Client: My target is ribonuclease VapC30 from Mycobacterium tuberculosis: MVIDTSALVAMLSDEPDAERFEAAVEADHIRLMSTASYLETALVIEARFGEPGGRELDLWLHRAAVDLVAVHADQADAARAAYRTYGKGRHRAGLNYGDCFSYGLAKISGQPLLFKGEDFQHTDIATVALP

The starting design is a 94-residue minibinder: RFERFMGWSPREVVESVIAAIKKSPEEVEPEDREAYEEALFEEREKGEEAIEKYGREEGQKKFLDGMVEAFEELAEKYPAARPLFEDLVEVLER

Predicted starting complex, target first:
């Protein structure tokens, strides 16, 4: 799977559905995250919880054996093409800048995307079903 | 208390903490790192024994209590690393 910022923030913030996201992660041995999504998650979590939050993110990523994938041109091209169709102000999916990195990685890797909310459900990529 | 880590094995907790310590080079002297790891490996062994003796739930709580005590002792013994270990206590207890 590819892990979007929204899913990891939900898990680290103990949102009501955090256990469902954790169960989905446990069920898949392939766990990818864009380095851009990792940075976004770190900034959001550290703004909310301070340095302890950043350390918890580090513990979680290590335990889950998440592969942090660099952003390459093929991912950016895939996301750029998708944004013309699904971008904010163009489509009900309403993809924003941050969403493009998760989208690009999912598209190029062929892996389903784990996310919270409605941004990706109306796009052409496969999504992880929550248990 | 400890709800977020009840499903983590002692090995997973200790190995993840060691990895997080390695991301804090400004807070960790090279000569002190071996002492931290040795203390944490000892807590892993005690935690594995506690789970075998008291079962998963009670044994895991005893393990995580032991980790908090170890972090507090390391924070006292190594003042430069105090922010790191105090953060780790907060992480386990949140």
């Amino acid at each position: 799977m590819v892990i979007d910022t929204s899913a990891l923030v939900a898990m680290l913030s103990d949102e009501p559905d955090a256990e469902r996201f954790e169960a989905a992660v446990e069920a898949d041995h392939i766990r990818l995250m864009s380095t851009a999504s990792y940075l976004e998650t770190a900034l959001v979590i550290e703004a909310r919880f301070g340095e302890p939050g950043g350390r918890e993110l580090d513990l979680w990523l290590h335990r889950a054996a998440v592969d942090l994938v660099a952003v390459h041109a093929d991912q950016a091209d895939a996301a750029r093409a998708a944004y013309r169709t699904y971008g904010k102000g163009r489509h009900r999916a309403g993809l924003n800048y941050g969403d493009c990195f998760s989208y690009g990685l999912a598209k190029i890797s062929g892996q389903p995307l784990l996310f919270k909310g409605e941004d990706f459900q109306h796009t052409d990529i496969a999504t992880v079903a929550l248990p | 208390r400890f709800e977020r880590f009840m499903g983590w094995s002692p090995r997973e907790v200790v190995e993840s903490v060691i990895a997080a310590i390695k991301k804090s080079p400004e807070e960790v002297e090279p000569e002190d790192r071996e002492a931290y790891e040795e203390a944490l490996f000892e807590e892993r062994e005690k935690g594995e024994e506690a789970i075998e003796k008291y079962g998963r739930e009670e044994g895991q709580k005893k393990f995580l209590d032991g980790m908090v005590e170890a972090f507090e002792e390391l924070a006292e013994k190594y003042p430069a690393a105090r922010p790191l270990f105090e953060d780790l206590v907060e992480v386990l207890e949140r």

How does it sit?

Consultant: All structures and binding outcomes here are computed, not measured. The binder's first helix and the loop before it cover target Leu59, Trp60, His62 and Arg63. Its fourth helix lies against target Pro52, Arg55 and Glu56, and salt bridges surround both patches.

Client: Binder Glu15 grazes target His62, and binder Glu27 forms a salt bridge with target Arg55. Is the E15D/E27L variant an improvement?

Consultant: No, it's predicted to be on par, so the start remains the parent sequence. Both new side chains only brush the target. The Arg55 bridge goes, as does one from binder Lys23 to target Asp58, suggesting neither is essential.

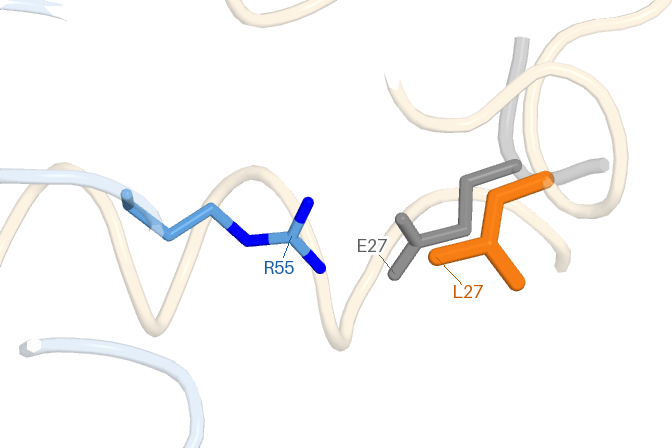
E27L beside target Arg55, with the old side chain gray, the new one orange and target residues blue. In every panel, a dashed line is a polar contact in that particular model; the discussion ignores those that don't recur across predictions.

Client: Binder Trp8 rests on target Leu59, Trp60 and Arg63, Ser16 on the target's Leu59 and His62, and Arg94 on its Phe49 and Glu56. What happens to binding in W8E/S16N/R94I?

Consultant: It likely drops sharply, and no reliable pose emerges. Trading a large aromatic ring for a charge beside hydrophobic residues is one plausible cause.

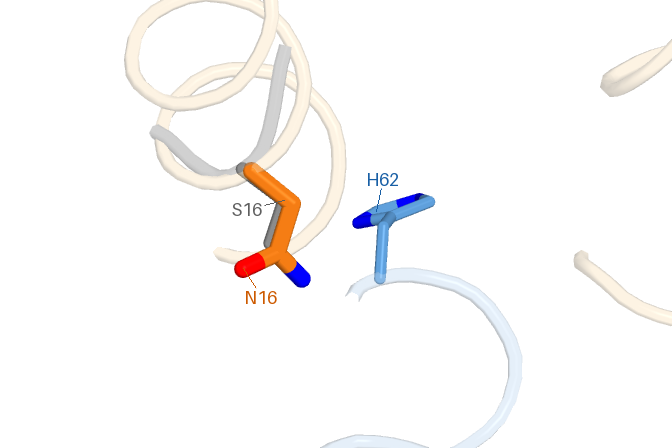
S16N with target His62, the old binder overlaid on the new pose.

Client: I'm worried R4Q/E15R/A20N might wreck binding. Binder Arg4 pairs with target Asp14 and Glu56, while binder Glu15 and Ala20 hardly reach the target. Should I be?

Consultant: Yes, binding is predicted to worsen greatly, with no dependable placement. Losing Arg4's salt bridges may contribute, but that replacement isn't isolated.

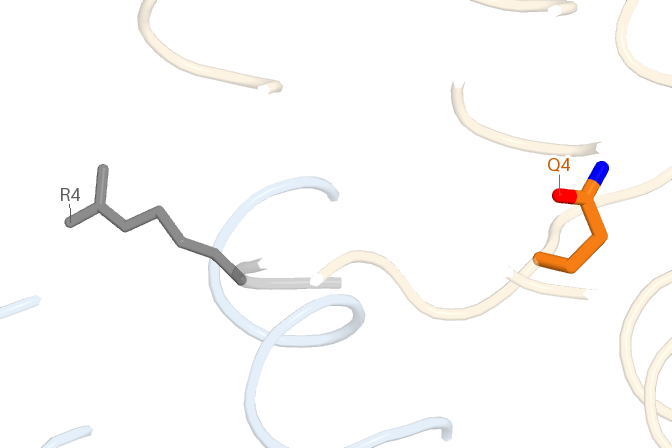
R4Q, with the old binder overlaid on the new pose.

Client: Binder Glu12 pairs with target Arg63, Ser16 hydrogen-bonds to target His62, and Glu90 lies against target Pro52. Does E12Y/S16I/E90F bind more tightly than the parent sequence?

Consultant: No, far less tightly in the prediction, and its position is uncertain. Tyrosine cannot keep the salt bridge, and branched isoleucine may crowd serine's spot.

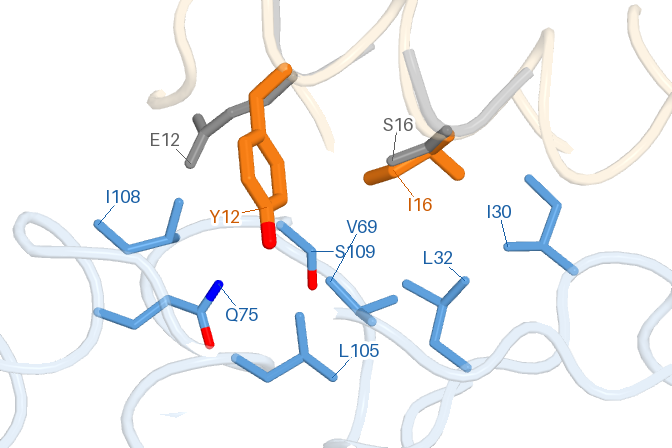
S16I and E12Y with target residues including Ile30, Leu32 and Val69, the old binder overlaid on the new pose.

Client: Binder Val91 sits against target Pro52 and Glu56, while binder Asp32 and Gln60 make no consistent contact. Is D32Y/Q60M/V91A an improvement?

Consultant: No, it's predicted to be a large step backward, without a trustworthy pose. Alanine may be too small to supply valine's packing, though the other replacements could disturb the binder's fold.

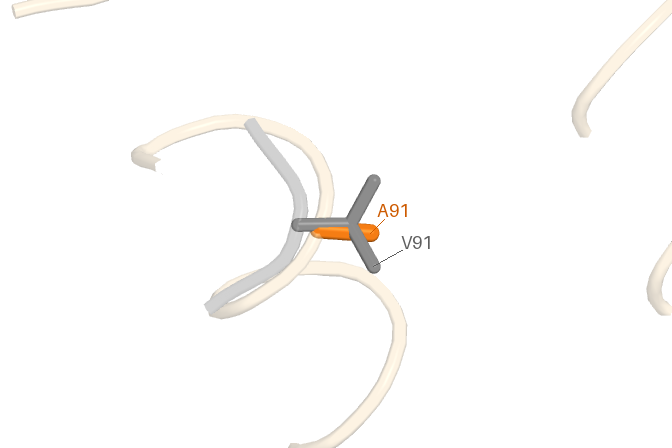
V91A, with the old binder overlaid on the new pose.

Client: What happens to binding in E15D/S16A/R44E? Binder Glu15 grazes target His62, Ser16 hydrogen-bonds to it, and binder Arg44 has no regular target partner.

Consultant: It likely goes up, making this the parent sequence. Binder Ala16 still fits against target Leu59 and His62 without the hydrogen bond, and the other replacements add no contacts. The interface doesn't explain the gain.

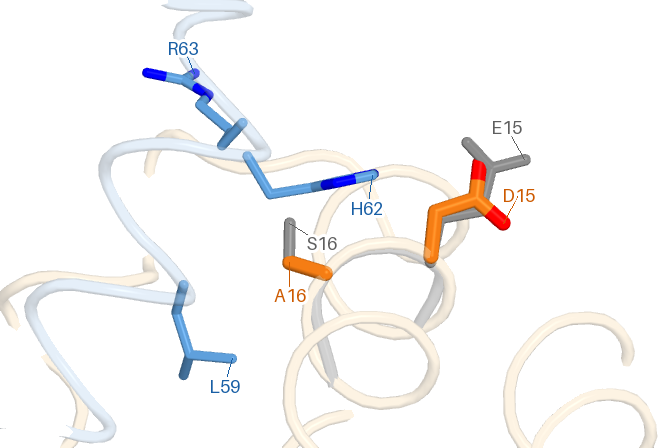
S16A and E15D with target Leu59, His62 and Arg63.

Client: A16S/P83D changes that alanine against target Leu59 and His62, plus binder Pro83, which has no lasting contact. Should I worry about binding?

Consultant: No, it's expected to improve slightly, and this becomes the parent sequence. Binder Ser16 hydrogen-bonds to target His62 and the Leu59 backbone, while binder Asp83 just reaches target Arg55. Either replacement could help.

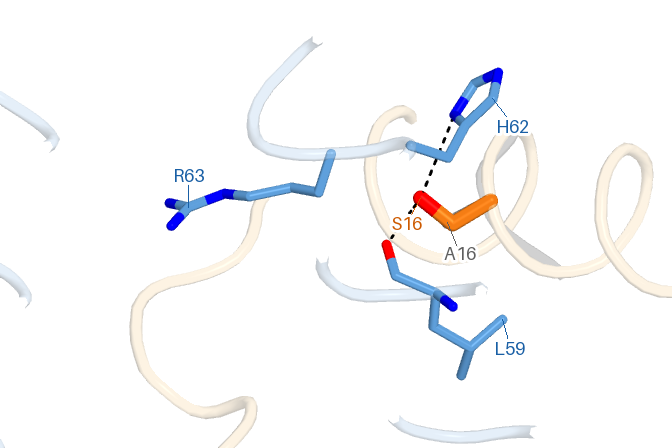
A16S with target Leu59, His62 and Arg63.

Client: Binder Ala20 skims target Leu59, Glu27 pairs with target Arg55, and Glu90 meets target Pro52. Does A20L/E27L/E90A bind more tightly?

Consultant: Yes, more tightly as modelled, so it becomes the parent sequence. Binder Leu20 nestles against target Arg55, Asp58 and Leu59, Ala90 stays on target Pro52, and Lys23 gains a hydrogen bond to target Tyr38. Binder positions 24 and 27 lose their polar links to Arg55. Leu20 filling spare space is a likely reason, though it isn't tested alone.

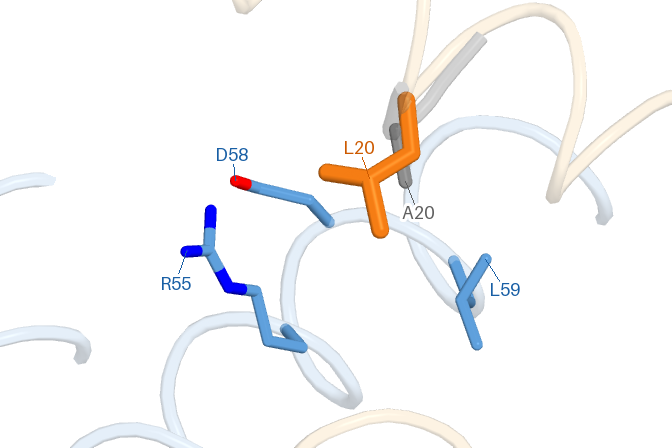
A20L with target Arg55, Asp58 and Leu59.

Client: Binder Ser24 now only brushes target Arg55, and binder Glu3 and Asp83 lack stable contacts. Is E3K/S24D/D83P an improvement?

Consultant: No, it's computed to be on par, so the parent sequence stays. Binder Asp24 bridges to target Arg55 and Arg4 to target Glu22, while binder Arg94 leaves target Phe49. The added salt bridges may be worth little because water competes for the charges.

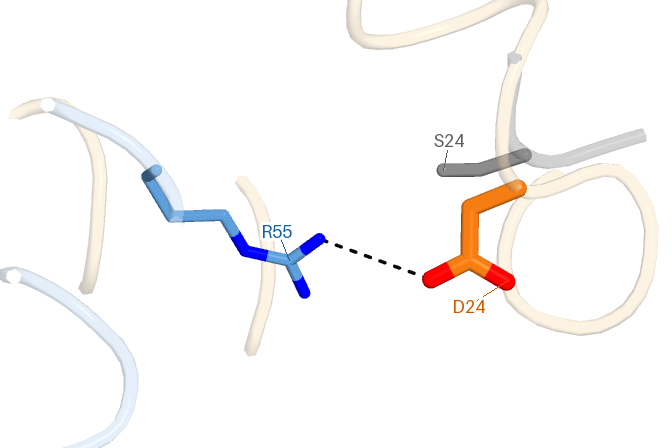
S24D with target Arg55.

Client: Binder Phe5, Trp8 and Ser16 all touch target Leu59. What happens to binding in F5R/W8Q/S16D?

Consultant: It likely falls steeply, leaving no convincing pose. Charged and polar side chains probably cover that leucine poorly compared with aromatic rings.

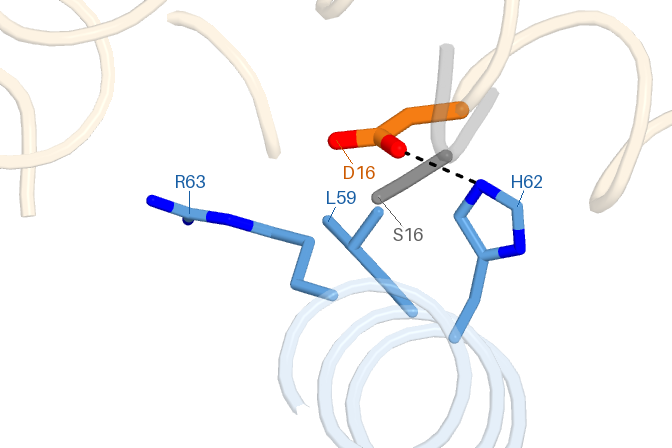
S16D with target Leu59, His62 and Arg63.

Client: W8R/D15N/L27N changes the tryptophan on target Leu59, Trp60 and Arg63, plus two binder residues with glancing contacts. Should I fear for binding?

Consultant: Yes, it's predicted to worsen severely, and the pose is unreliable. Arginine would remove the aromatic packing and might repel target Arg63.

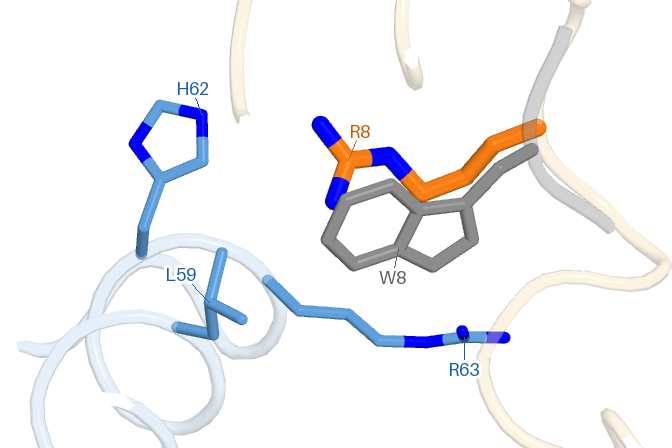
W8R with target Leu59, His62 and Arg63, the old binder overlaid on the new pose.

Client: Binder Glu12 bridges to target Arg63, Asp15 grazes target His62, and Ala90 touches target Pro52. Does E12D/D15E/A90E bind more tightly?

Consultant: No, about as tightly by prediction, so it isn't kept. All three positions retain their contacts, though binder Leu20 loses target Asp58 and Lys23 loses target Tyr38. The shorter acid apparently serves Arg63 well enough.

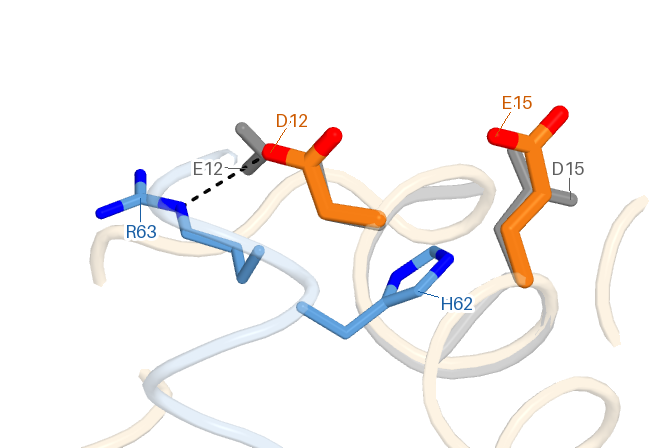
E12D and D15E with target His62 and Arg63.

Client: Is S16A/S24D an improvement? Binder Ser16 hydrogen-bonds to target His62, and Ser24 skims target Arg55.

Consultant: No, it's modelled as on par, and the parent sequence stands. Binder Ala16 keeps its packing but loses the hydrogen bond, while Asp24 bridges to target Arg55. That hydrogen bond seems dispensable, though gains elsewhere could mask a cost.

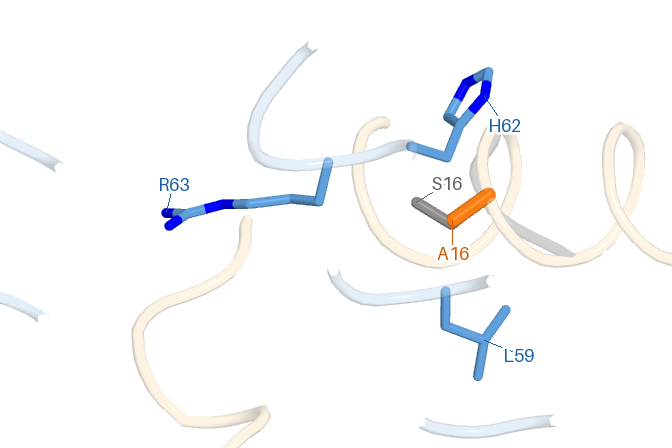
S16A with target Leu59, His62 and Arg63.

Client: Binder Trp8 and Leu20 both cover target Leu59, and Lys23 links to target Tyr38 and Asp58. What happens to binding in W8T/L20Y/K23H?

Consultant: It likely goes far down, with no credible placement. Threonine covers less surface, tyrosine may be too bulky, and mostly neutral histidine is a poor salt-bridge partner. Any of these could be responsible.

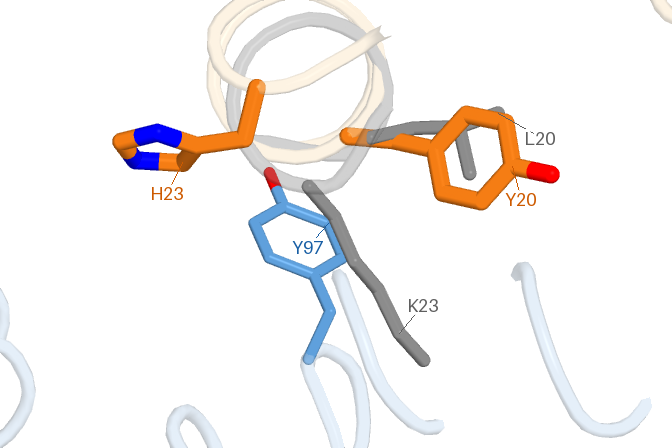
L20Y and K23H with target Tyr97, the old binder overlaid on the new pose.

Client: Binder Leu27 brushes target Arg55, and the binder's own Arg56 has no persistent contact. Should I worry that L27Q/R56E wrecks binding?

Consultant: No, it's predicted to leave binding about the same, and it isn't carried forward. Binder Gln27 hydrogen-bonds to target Arg55, but Leu20 loses target Asp58 and Lys23 loses target Tyr38, perhaps an even trade.

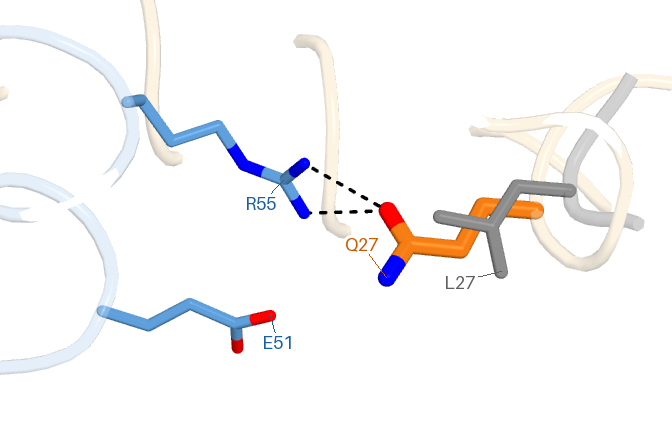
L27Q with target Glu51 and Arg55.

Client: Which design comes out best overall?

Consultant: The one carrying E15D/A20L/E27L/R44E/P83D/E90A, predicted to bind far better than the start, with a confidently modelled interface: RFERFMGWSPREVVDSVIALIKKSPELVEPEDREAYEEALFEEEEKGEEAIEKYGREEGQKKFLDGMVEAFEELAEKYPAARDLFEDLVAVLER

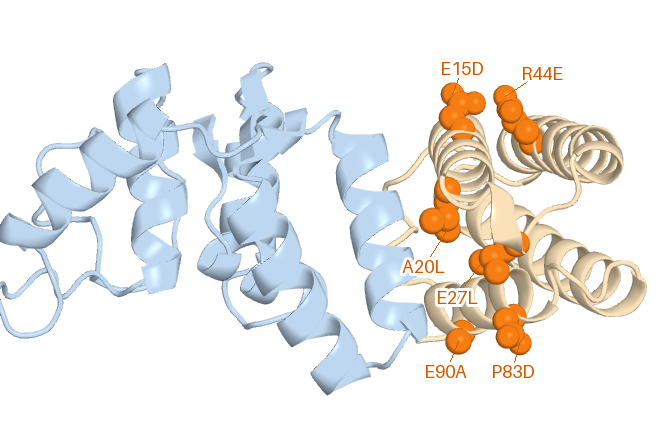
The final complex, with the target pale blue, the binder pale orange and side chains that differ from the start as orange spheres.

Client: So what does this target want from a binder?

Consultant: The predictions favor hydrophobic cover around target Leu59, from aromatic binder Phe5 and Trp8 and aliphatic Leu20, with binder Val91 against target Pro52. Binder position 16 suits a small side chain, either serine or alanine.

Around that core, the favored design matches charges. An acid at binder position 12 meets target Arg63, binder Lys23 meets target Asp58, binder Asp87 meets target Arg55, and binder Arg4 and Arg94 meet target Glu56. Extra polar links to Arg55 from binder positions 24 or 27 bring no clear benefit.

The predictions disfavor variants that put polar or charged residues in place of Trp8, enlarge position 16, shrink Val91, or remove the charge at binder positions 4 or 12. Each of those changes comes with other replacements, so the blame is inferred, and the evidence is most consistent for keeping Trp8 and a small residue at 16.